# Editing a nanobody against dihydroanticapsin 7-dehydrogenase

The target was bacterial dihydroanticapsin 7-dehydrogenase: MNSELEGRIAIVTGSGGGIGFGIAERLGRAGAKVVVAEINLTTGKKAVQKLNGAGLKASLVETDVCSPESVNSLVDNVMADYGRIDILINNAGVAKMGPTETFPLDDWYTQSDIMYNGAFLCIRAIGQVMLEQRKGVILNVCSIGGMGAWPLRASYNSTKAAVISLTENIGAEWARRGVRVVGVAPGVTWTAMLKNAVDQGFASLEEYNRRTPMGRVGEVDEIASVVQFLVSDRASYITATVVTVDGGWVAWGNLPF

The starting nanobody, numbered sequentially along its chain, was: QVQLVESGGGLVQAGGSLRLSCTASGYVSSFDFMAWYRQAPGKERELVAAIMDTTMPNYADSVKGRFTISRDNTKNTVSLQMDSLKPEDTAVYYCNAIDFGFYDDDVDEFWGQGTQVTVSS

This is the structural model for those sequences.
Amino acid sequence: MNSELEGRIAIVTGSGGGIGFGIAERLGRAGAKVVVAEINLTTGKKAVQKLNGAGLKASLVETDVCSPESVNSLVDNVMADYGRIDILINNAGVAKMGPTETFPLDDWYTQSDIMYNGAFLCIRAIGQVMLEQRKGVILNVCSIGGMGAWPLRASYNSTKAAVISLTENIGAEWARRGVRVVGVAPGVTWTAMLKNAVDQGFASLEEYNRRTPMGRVGEVDEIASVVQFLVSDRASYITATVVTVDGGWVAWGNLPF
Amino acid sequence: QVQLVESGGGLVQAGGSLRLSCTASGYVSSFDFMAWYRQAPGKERELVAAIMDTTMPNYADSVKGRFTISRDNTKNTVSLQMDSLKPEDTAVYYCNAIDFGFYDDDVDEFWGQGTQVTVSS
């Protein structure tokens, strides 16, 4: 445990589970007060109970990142409670895949709304606070899927590529105004989603391990550890960029060695 | 609140066919995975077939080429067409459905009560 984020107010969207919860836990253990911004109240309450039960400071705000009114209410609640916002983690997301020519349109619109429009809405509303403070860090959870082709993932991957562009553009725009905007692009990570895909025969852990230069998939805490660094003052000269955390996946363009 | 209801089980002669159906009620979003599992007497429950999203099926080796899984998103129904049935296919068949929601650690997972399939020689 350390205190490098002591007293910081951190909002993590979609932090009821998975990578979002891992980030929330890491930031809390570093001394931050964590706001779980979650649309699923059952999952969100469980997440806050786990964090508080571990001696961390956490609270829940019901948030639909697709609703400007909900996002404004999130800001109002956090400002009423704490008077500042230091860290925003845009992690809310959903993954659906399938052949492009039969991909359900509702799934297409939902993915882009949550991950792209939702990230934008949170950046817009919370960024206003951070710009007034002249201090803040926004981290977008991207994906290596936004950096290359993955058949059957046109919706998810194109949306994540848009988030990479959003990170770079706003990071450059706000750099002189005390606000950093960074991203992390996870590779294949051992989440409940991946476990279920392996269990039901839609994914092969052996194949992912063989394809990954480090020979294994990543763990949630290996992503969350990088996020903690990127939002800390140790990363003060890092902005407008996305760090891959992928065991070397993106860099490897040739046959297994 | 959410209920998965199986139908279509029964007794059939070896070489025959059955079609199982499972309809979800009380759930407002689509499922990421829907699947059929089975449990024969004295054995552990095993995956028979799964369908990811709407179009990506996967089958256990023992049923490939004989069983076909499909889903109807307008009725929130998953079906298993079972052809060329063998006595070893005798089991209780369970419907399973999984939704990851916004992301993913408290996956919503649901099970049906099961339907008996008996294949006589």
């Amino acid at each position: 445990m350390n205190s490098e984020l002591e007293g910081r107010i951190a909002i993590v969207t979609g932090s009821g589970g998975g990578i979002g919860f891992g980030i929330a836990e890491r930031l809390g253990r570093a001394g931050a007060k964590v706001v779980v911004a979650e649309i699923n109240l059952t999952t969100g309450k469980k997440a806050v109970q786990k964090l508080n039960g571990a001696g961390l400071k956490a609270s829940l705000v019901e948030t639909d990142v697709c609703s400007p009114e909900s996002v404004n209410s999130l800001v109002d609640n956090v400002m009423a409670d704490y008077g500042r916002i230091d860290i925003l983690i845009n992690n809310a997301g959903v993954a659906k895949m399938g052949p492009t020519e039969t991909f359900p349109l509702d799934d297409w619109y939902t993915q882009s709304d949550i991950m792209y429009n939702g990230a934008f809405l949170c950046i817009r509303a919370i960024g206003q606070v951070m710009l007034e403070q002249r201090k803040g860090v926004i981290l977008n959870v991207c994906s290596i899927g936004g950096m290359g082709a993955w058949p059957l993932r046109a919706s998810y991957n194109s949306t994540k590529a848009a988030v990479i562009s959003l990170t770079e553009n706003i990071g450059a725009e706000w750099a002189r105004r005390g606000v950093r905007v960074v991203g992390v692009a996870p590779g294949v990570t051992w989440t409940a989603m991946l476990k279920n895909a392996v269990d039901q025969g839609f994914a092969s852990l052996e194949e992912y391990n063989r394809r990954t230069p480090m020979g294994r998939v990543g763990e949630v805490d290996e992503i969350a550890s990088v996020v903690q660094f990127l939002v800390s003052d140790r990363a003060s000269y890092i902005t407008a960029t996305v760090v891959t955390v992928d065991g070397g996946w993106v860099a490897w363009g040739n046959l297994p060695f | 609140q959410v209920q998965l209801v199986e139908s279509g089980g029964g007794l059939v002669q070896a070489g025959g066919s059955l079609r199982l159906s499972c309809t979800a009620s009380g759930y407002v979003s689509s499922f990421d995975f829907m699947a059929w599992y089975r449990q024969a007497p004295g054995k552990e429950r095993e995956l028979v077939a799964a369908i990811m999203d709407t179009t990506m099926p996967n089958y256990a080796d023992s049923v490939k080429g004989r069983f076909t899984i499909s889903r109807d998103n307008t009725k929130n129904t998953v079906s298993l067409q079972m052809d060329s049935l063998k006595p070893e296919d005798t089991a209780v068949y369970y419907c399973n459905a999984i939704d990851f929601g916004f992301y993913d650690d408290d996956v919503d997972e649901f099970w049906g009560q099961g339907t008996q399939v008996t294949v006589s020689s």

All structures and binding effects described here were computed, and none was measured.

## 1. A50D and F100L

The binder's A50, in CDR2, lay against target Q200 and F202, while F100, in CDR3, rested on target M193 and N196. With A50D and F100L, the binder was predicted to bind far less avidly, so the starting design remained the baseline.

The mutant could not be placed reliably on the target. Burying a charge beside F202 may have been costly, but losing the ring at 100 could also have mattered.

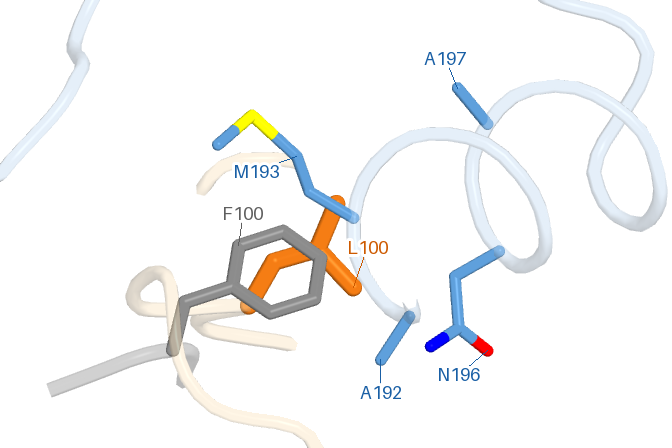
F100L is shown with target M193 and N196, the old side chain in gray, the new in orange and target residues in blue. The close-ups each come from a single predicted structure, whose polar contacts are dashed; a bond that most other predictions lack is treated as absent in the text.

## 2. D104S and D108F

In CDR3, D104 only grazed target G18 and T191 through M193, and D108 had no lasting contact. Against the baseline, the mutant won on predicted affinity, and both edits were kept.

S104 settled against target G16 and G17 and hydrogen-bonded to E38, while F108 merely brushed target T43. Binder D53, T54 and D105 also gained contacts. A neutral hydroxyl plausibly suited the acidic E38 better than a carboxylate would, though neither edit was tested alone.

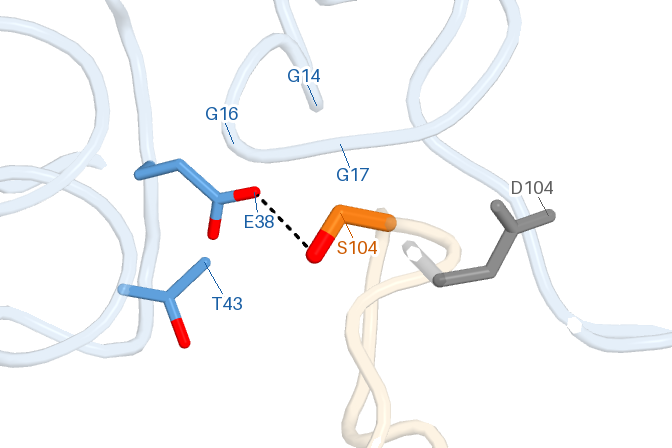
D104S is shown near target G16, G17 and E38, with the old binder laid onto the new pose.

## 3. D53E

D53, in CDR2, lay against target K96 and formed a salt bridge with it, close to the like charge of target D107. In the predictions, the D53E mutant performed about on par with the baseline, and it was not adopted.

E53 packed less closely on K96 but retained both the bridge and the acidic neighbor. Lengthening the side chain apparently left the balance of attraction and repulsion little changed.

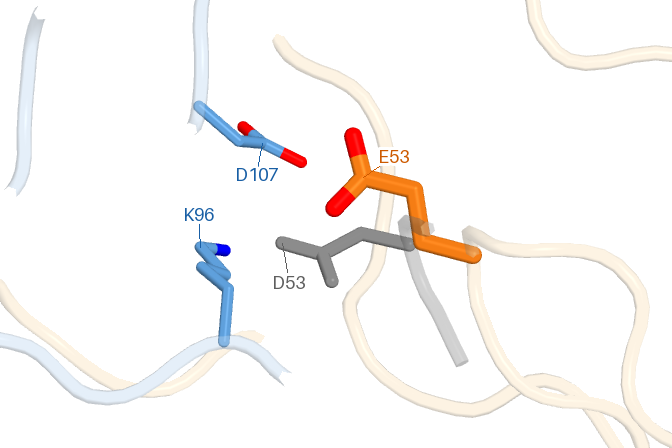
D53E is shown with target K96 and D107.

## 4. D105G

D105, in CDR3, touched target G18 and T191 through M193, hydrogen-bonding to the backbones of A192 and M193. With D105G, the binder was expected to bind more avidly, and it became the baseline.

G105 only skimmed target G17, G18 and A192, and binder S104 lost its hold on G17 and E38. These losses did not explain the gain. Glycine may have relieved loop strain or spared the cost of stripping water from a charge.

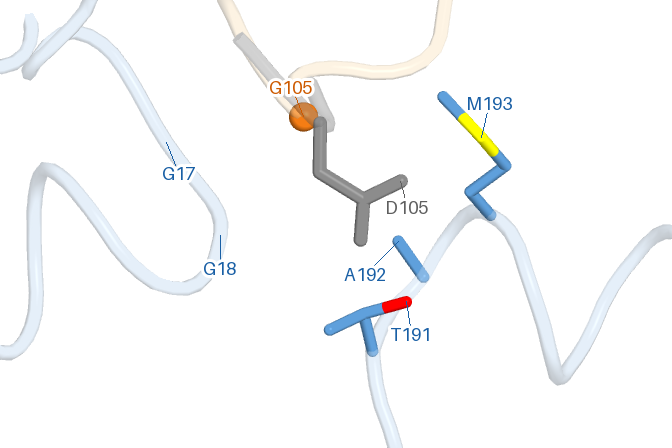
D105G is shown with target G18, A192 and M193.

## 5. M56W and N58D

In CDR2, M56 touched target M97 and L152. N58 hydrogen-bonded to the backbone of target Q200 and leaned on G201 and F202. The mutant lost heavily to the baseline on computed affinity and was dropped.

No dependable binding arrangement emerged. Tryptophan may have been too bulky, and aspartate lacks the amide with which asparagine can donate a hydrogen bond to a backbone carbonyl.

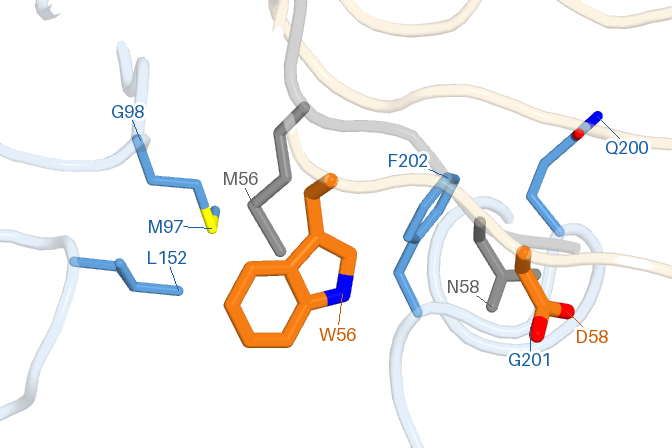
M56W and N58D are shown with target M97, L152, Q200 and F202.

## 6. T54G and M56I

T54, in CDR2, hydrogen-bonded to the backbone of target M97 and touched target F103 and P104. M56 lay against target M97 and L152. As modelled, the mutant performed far worse than the baseline, and neither edit was kept.

G54 made no stable contact, and I56 held only L152. Both positions had let go of M97, which may have loosened this side of the loop.

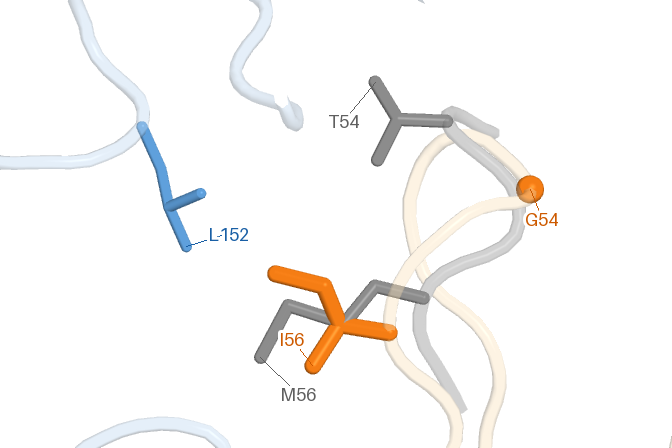
T54G and M56I are shown with target L152, the old binder laid onto the new pose.

## 7. S30N, P57T and F102R

S30, in CDR1, had no regular partner, and P57, in CDR2, brushed target F202. F102, in CDR3, rested on target V94, T110 and I114. With these edits, the binder was predicted to bind more avidly, and all were carried forward.

N30 stayed clear, T57 still brushed F202, and R102 lay along target I39 and I114. In CDR2, the hydrogen bond to target M97 passed from T54 to D53, D53 no longer sat near target D107, and M56 gained target G98 and F202. Replacing proline may have let that loop resettle, and arginine's long carbon stem may have suited the isoleucines, but the contributions could not be separated.

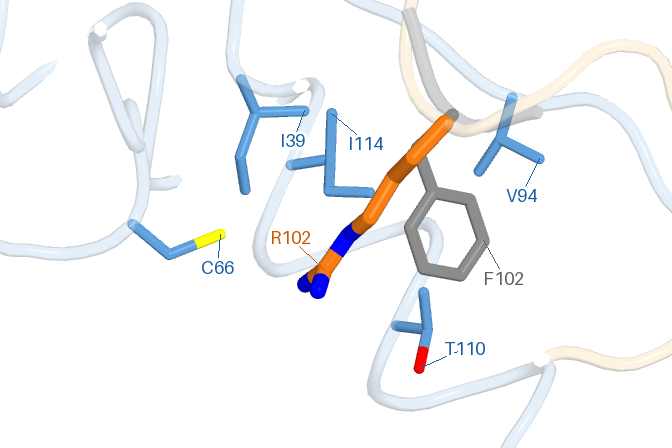
F102R is shown with target I39, V94, T110 and I114.

## 8. D53G and M56I

In CDR2, D53 held its salt bridge to target K96 and its hydrogen bond to the M97 backbone. M56 touched target M97, G98, L152 and F202. The mutant beat the baseline on predicted affinity and replaced it.

G53 had no lasting contact and I56 kept only F202. Binder T55 gained target P99, while T54, N58 and F100 each gave up some packing. Glycine perhaps allowed a more relaxed loop. M56I had now appeared in both a loss and a gain, so its effect could not be read apart from its companion edit and baseline.

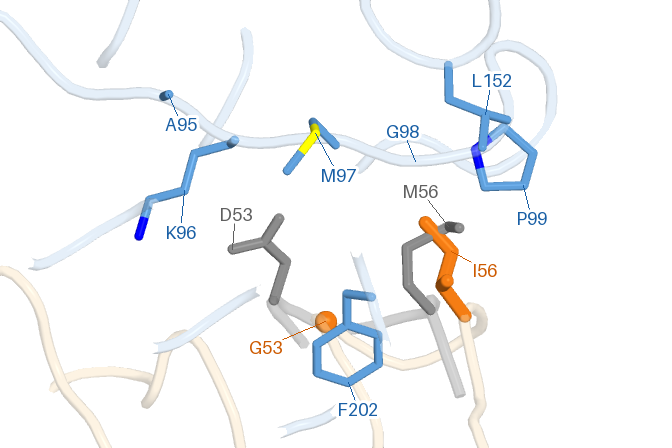
D53G and M56I are shown with target K96, M97, P99 and F202.

## 9. D32I and F108R

D32, in CDR1, formed a salt bridge with target K96, and F108, in CDR3, grazed target N40 and T43. The mutant was computed to perform worse than the baseline and was set aside.

I32 met target M193, R108 skimmed target N40, and binder F33 traded target Q200 for M193. The new hydrophobic packing probably did not repay the lost bridge, although the added charge at 108 may have contributed.

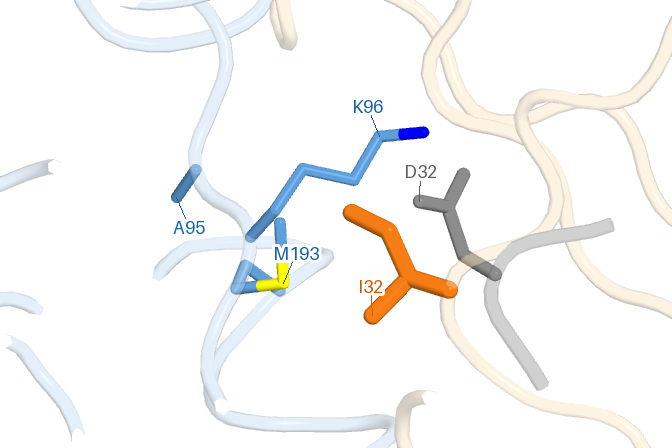
D32I is shown with target A95, K96 and M193.

## 10. N96S, I98L and S104M

In CDR3, N96 hydrogen-bonded to target Q200, I98 rested on target N196, and S104 lightly touched target G93 through A95 and M193. With these edits, the binder was expected to bind much less avidly, and the baseline stood.

S96 lost the hydrogen bond, L98 kept N196, and M104 pressed on the residues that serine had grazed. Serine at 96 was probably too short to reach Q200, and methionine may have crowded the loop.

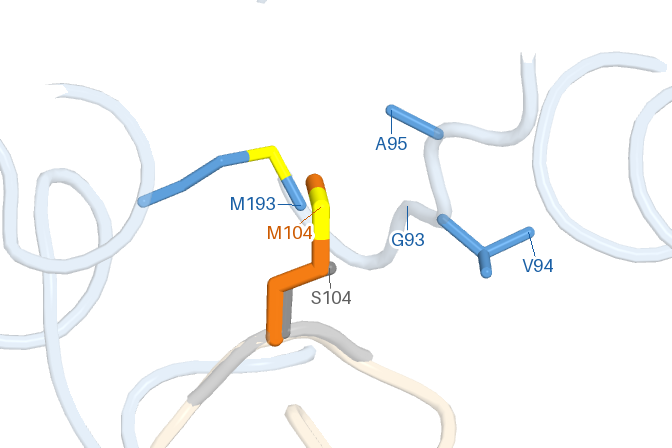
S104M is shown with target G93, V94, A95 and M193.

## 11. G101P and R102S

In CDR3, G101 brushed target V94, and R102 lay along target I39 and I114. Against the baseline, the mutant lost on modelled affinity and was discarded.

P101 had no consistent partner, and S102 only skimmed target G93, V94 and I114. Serine likely lacked the reach to cover the isoleucines, while proline may have restricted a backbone shape that glycine allowed.

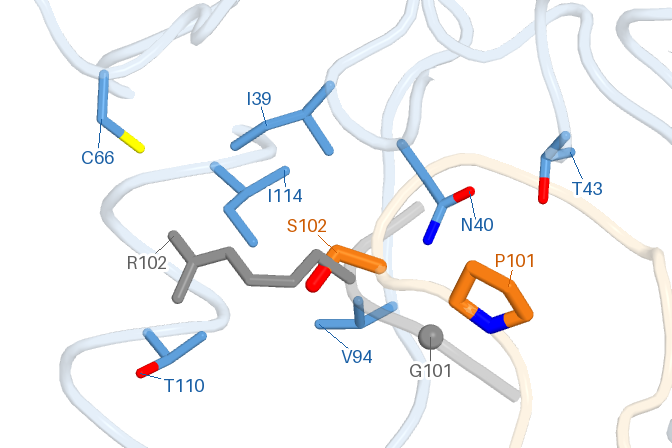
G101P and R102S are shown with target I39, V94 and I114.

## 12. F33I and F108E

F33, in CDR1, spanned target N196, A197, Q200 and F202, whereas F108, in CDR3, just reached target N40 and T43. The mutant's predicted performance fell far below the baseline's, and it was not kept.

I33 retained only Q200 and F202, and E108 grazed N40. Binder A50 also lost Q200, and F100 lost N196. The broad ring at 33 may have organized this whole patch, though the new charge at 108 could have shared the blame.

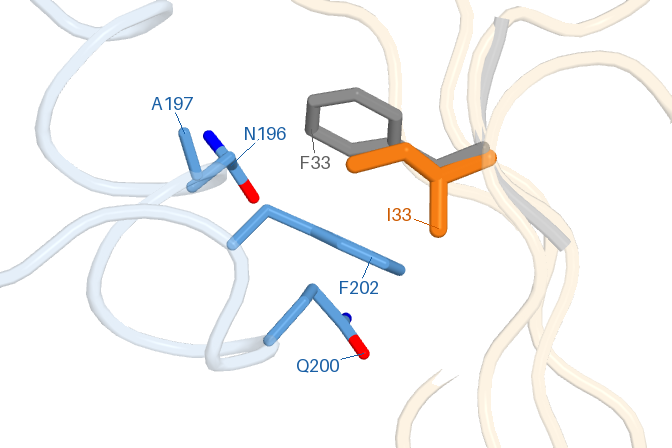
F33I is shown with target N196, A197, Q200 and F202.

## 13. T55V and T57M

In CDR2, T55 sat against target P99, and T57 made glancing contact with target F202. With T55V and T57M, the binder was predicted to bind far less avidly, so both threonines stayed.

V55 and M57 made the same contacts, and binder N58 regained F202, leaving the large loss unexplained. The hydroxyls may have supported the loop's shape or hydration.

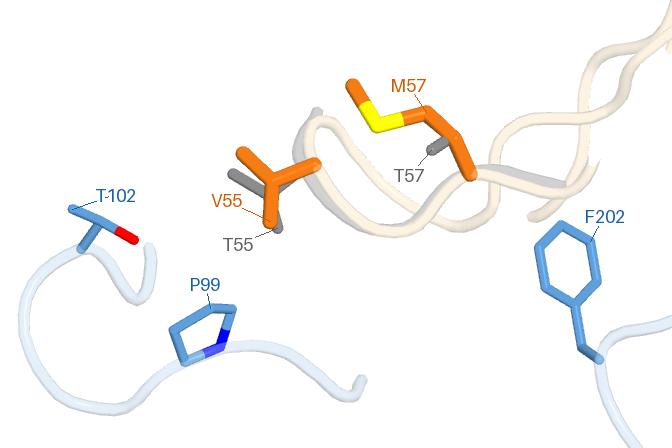
T55V and T57M are shown with target P99, T102 and F202.

## 14. F100V and Y103A

In CDR3, F100 rested on target M193 and N196. Y103 nestled among target G14, E38, I39, V65, A92 and I114, hydrogen-bonding to the backbones of T63 and V65. The mutant lost on computed affinity, and the baseline was retained.

V100 kept only M193, and A103 made just a backbone hydrogen bond with G14. Binder F33 also lost target N196 and Q200. Vacating the tyrosine's pocket was a likely cost, though both rings were removed together.

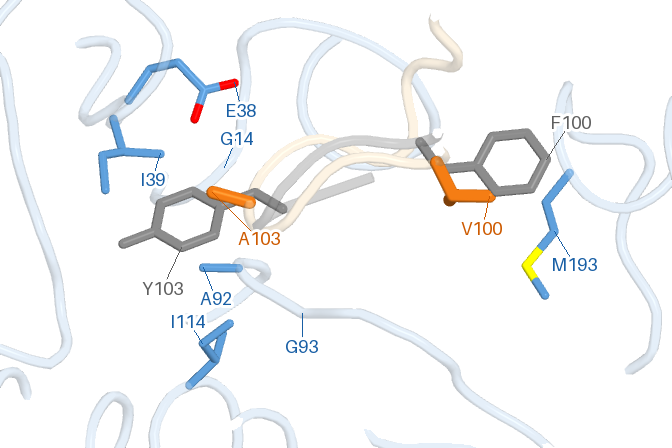
F100V and Y103A are shown with target G14, I39, I114 and M193.

## 15. R102K, S104T and D106I

In CDR3, R102 touched target I39 and I114, S104 grazed target G93 through A95 and M193, and D106 leaned on target T43. In the predictions, the mutant performed worse than the baseline and went no further.

K102 kept only I114. T104 touched target E38 and T43 and formed a backbone hydrogen bond with G17, while I106 met G17 and T43. These additions may not have offset the loss of I39, but the contacts gave no clear answer.

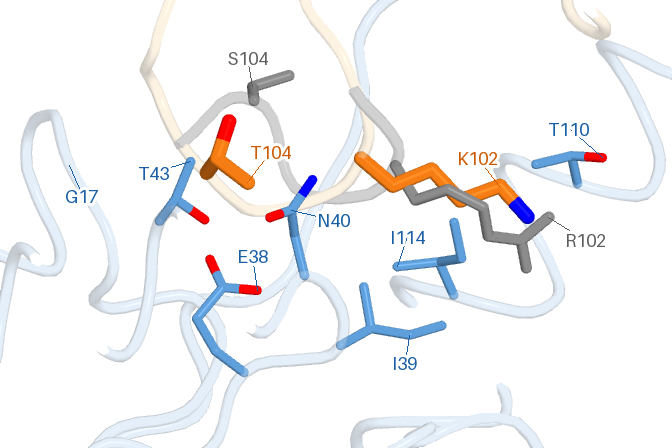
R102K and S104T are shown with target G17, E38, I39 and I114.

## 16. N58R

N58, in CDR2, hydrogen-bonded to the backbone of target Q200 and touched G201. With N58R, the binder was expected to bind less avidly, so asparagine stayed.

R58 bonded to the G201 backbone instead and lay against G201 and F202. Elsewhere, binder T55 lost target P99, and D106 lost target T43. The longer side chain seemingly shifted the binder's fit.

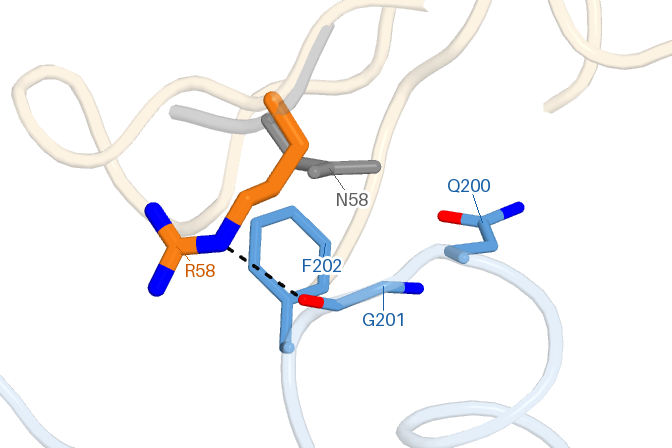
N58R is shown with target Q200, G201 and F202.

## The final design and what the target favored

The best design was mutant 8, which carried S30N, D53G, M56I, P57T, F102R, D104S, D105G and D108F. It was predicted to bind far better than the start, with a confidently modelled interface.

Its sequence was: QVQLVESGGGLVQAGGSLRLSCTASGYVSNFDFMAWYRQAPGKERELVAAIMGTTITNYADSVKGRFTISRDNTKNTVSLQMDSLKPEDTAVYYCNAIDFGRYSGDVFEFWGQGTQVTVSS

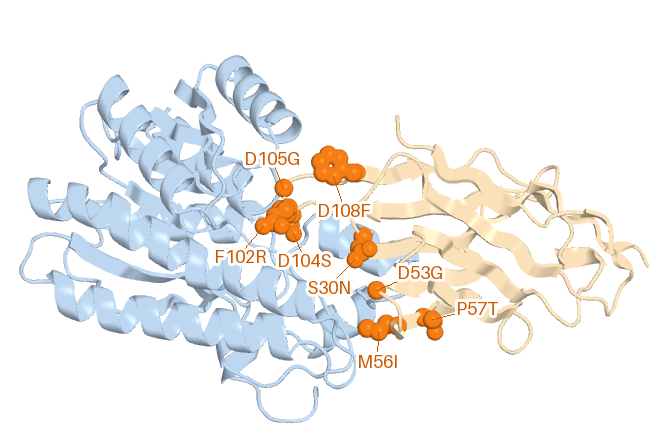
The final complex is shown with the target in pale blue, the binder in pale orange and side chains that differ from the start as orange spheres.

The predictions favored a close fit around target Q200 and F202. The binder supplied an aromatic ring at 33, a small residue at 50, hydrophobic L47, M52 and I56, and hydrogen bonds to Q200 from Y37, N58 and N96. Of these, only the preference for asparagine over arginine at 58 was isolated by a single edit. Nearby, an acid at 32 paired with target K96, and threonine at 55 met target P99.

In CDR3, the favored design placed phenylalanine at 100 against target M193 and N196, arginine at 102 along target I39 and I114, and tyrosine at 103 within reach of the target backbone at T63 and V65. Small, neutral residues replaced the aspartates at 104 and 105, as at 53 in CDR2.

Mostly through combined edits, the predictions argued against shrinking the rings at 33, 100 and 103, placing acids at 50 or 58, and removing the polar contacts at 32 and 96. They also disfavored the mutants that replaced threonine at 54, 55 or 57, or put proline at 101. Extra contacts alone were a poor guide to predicted affinity.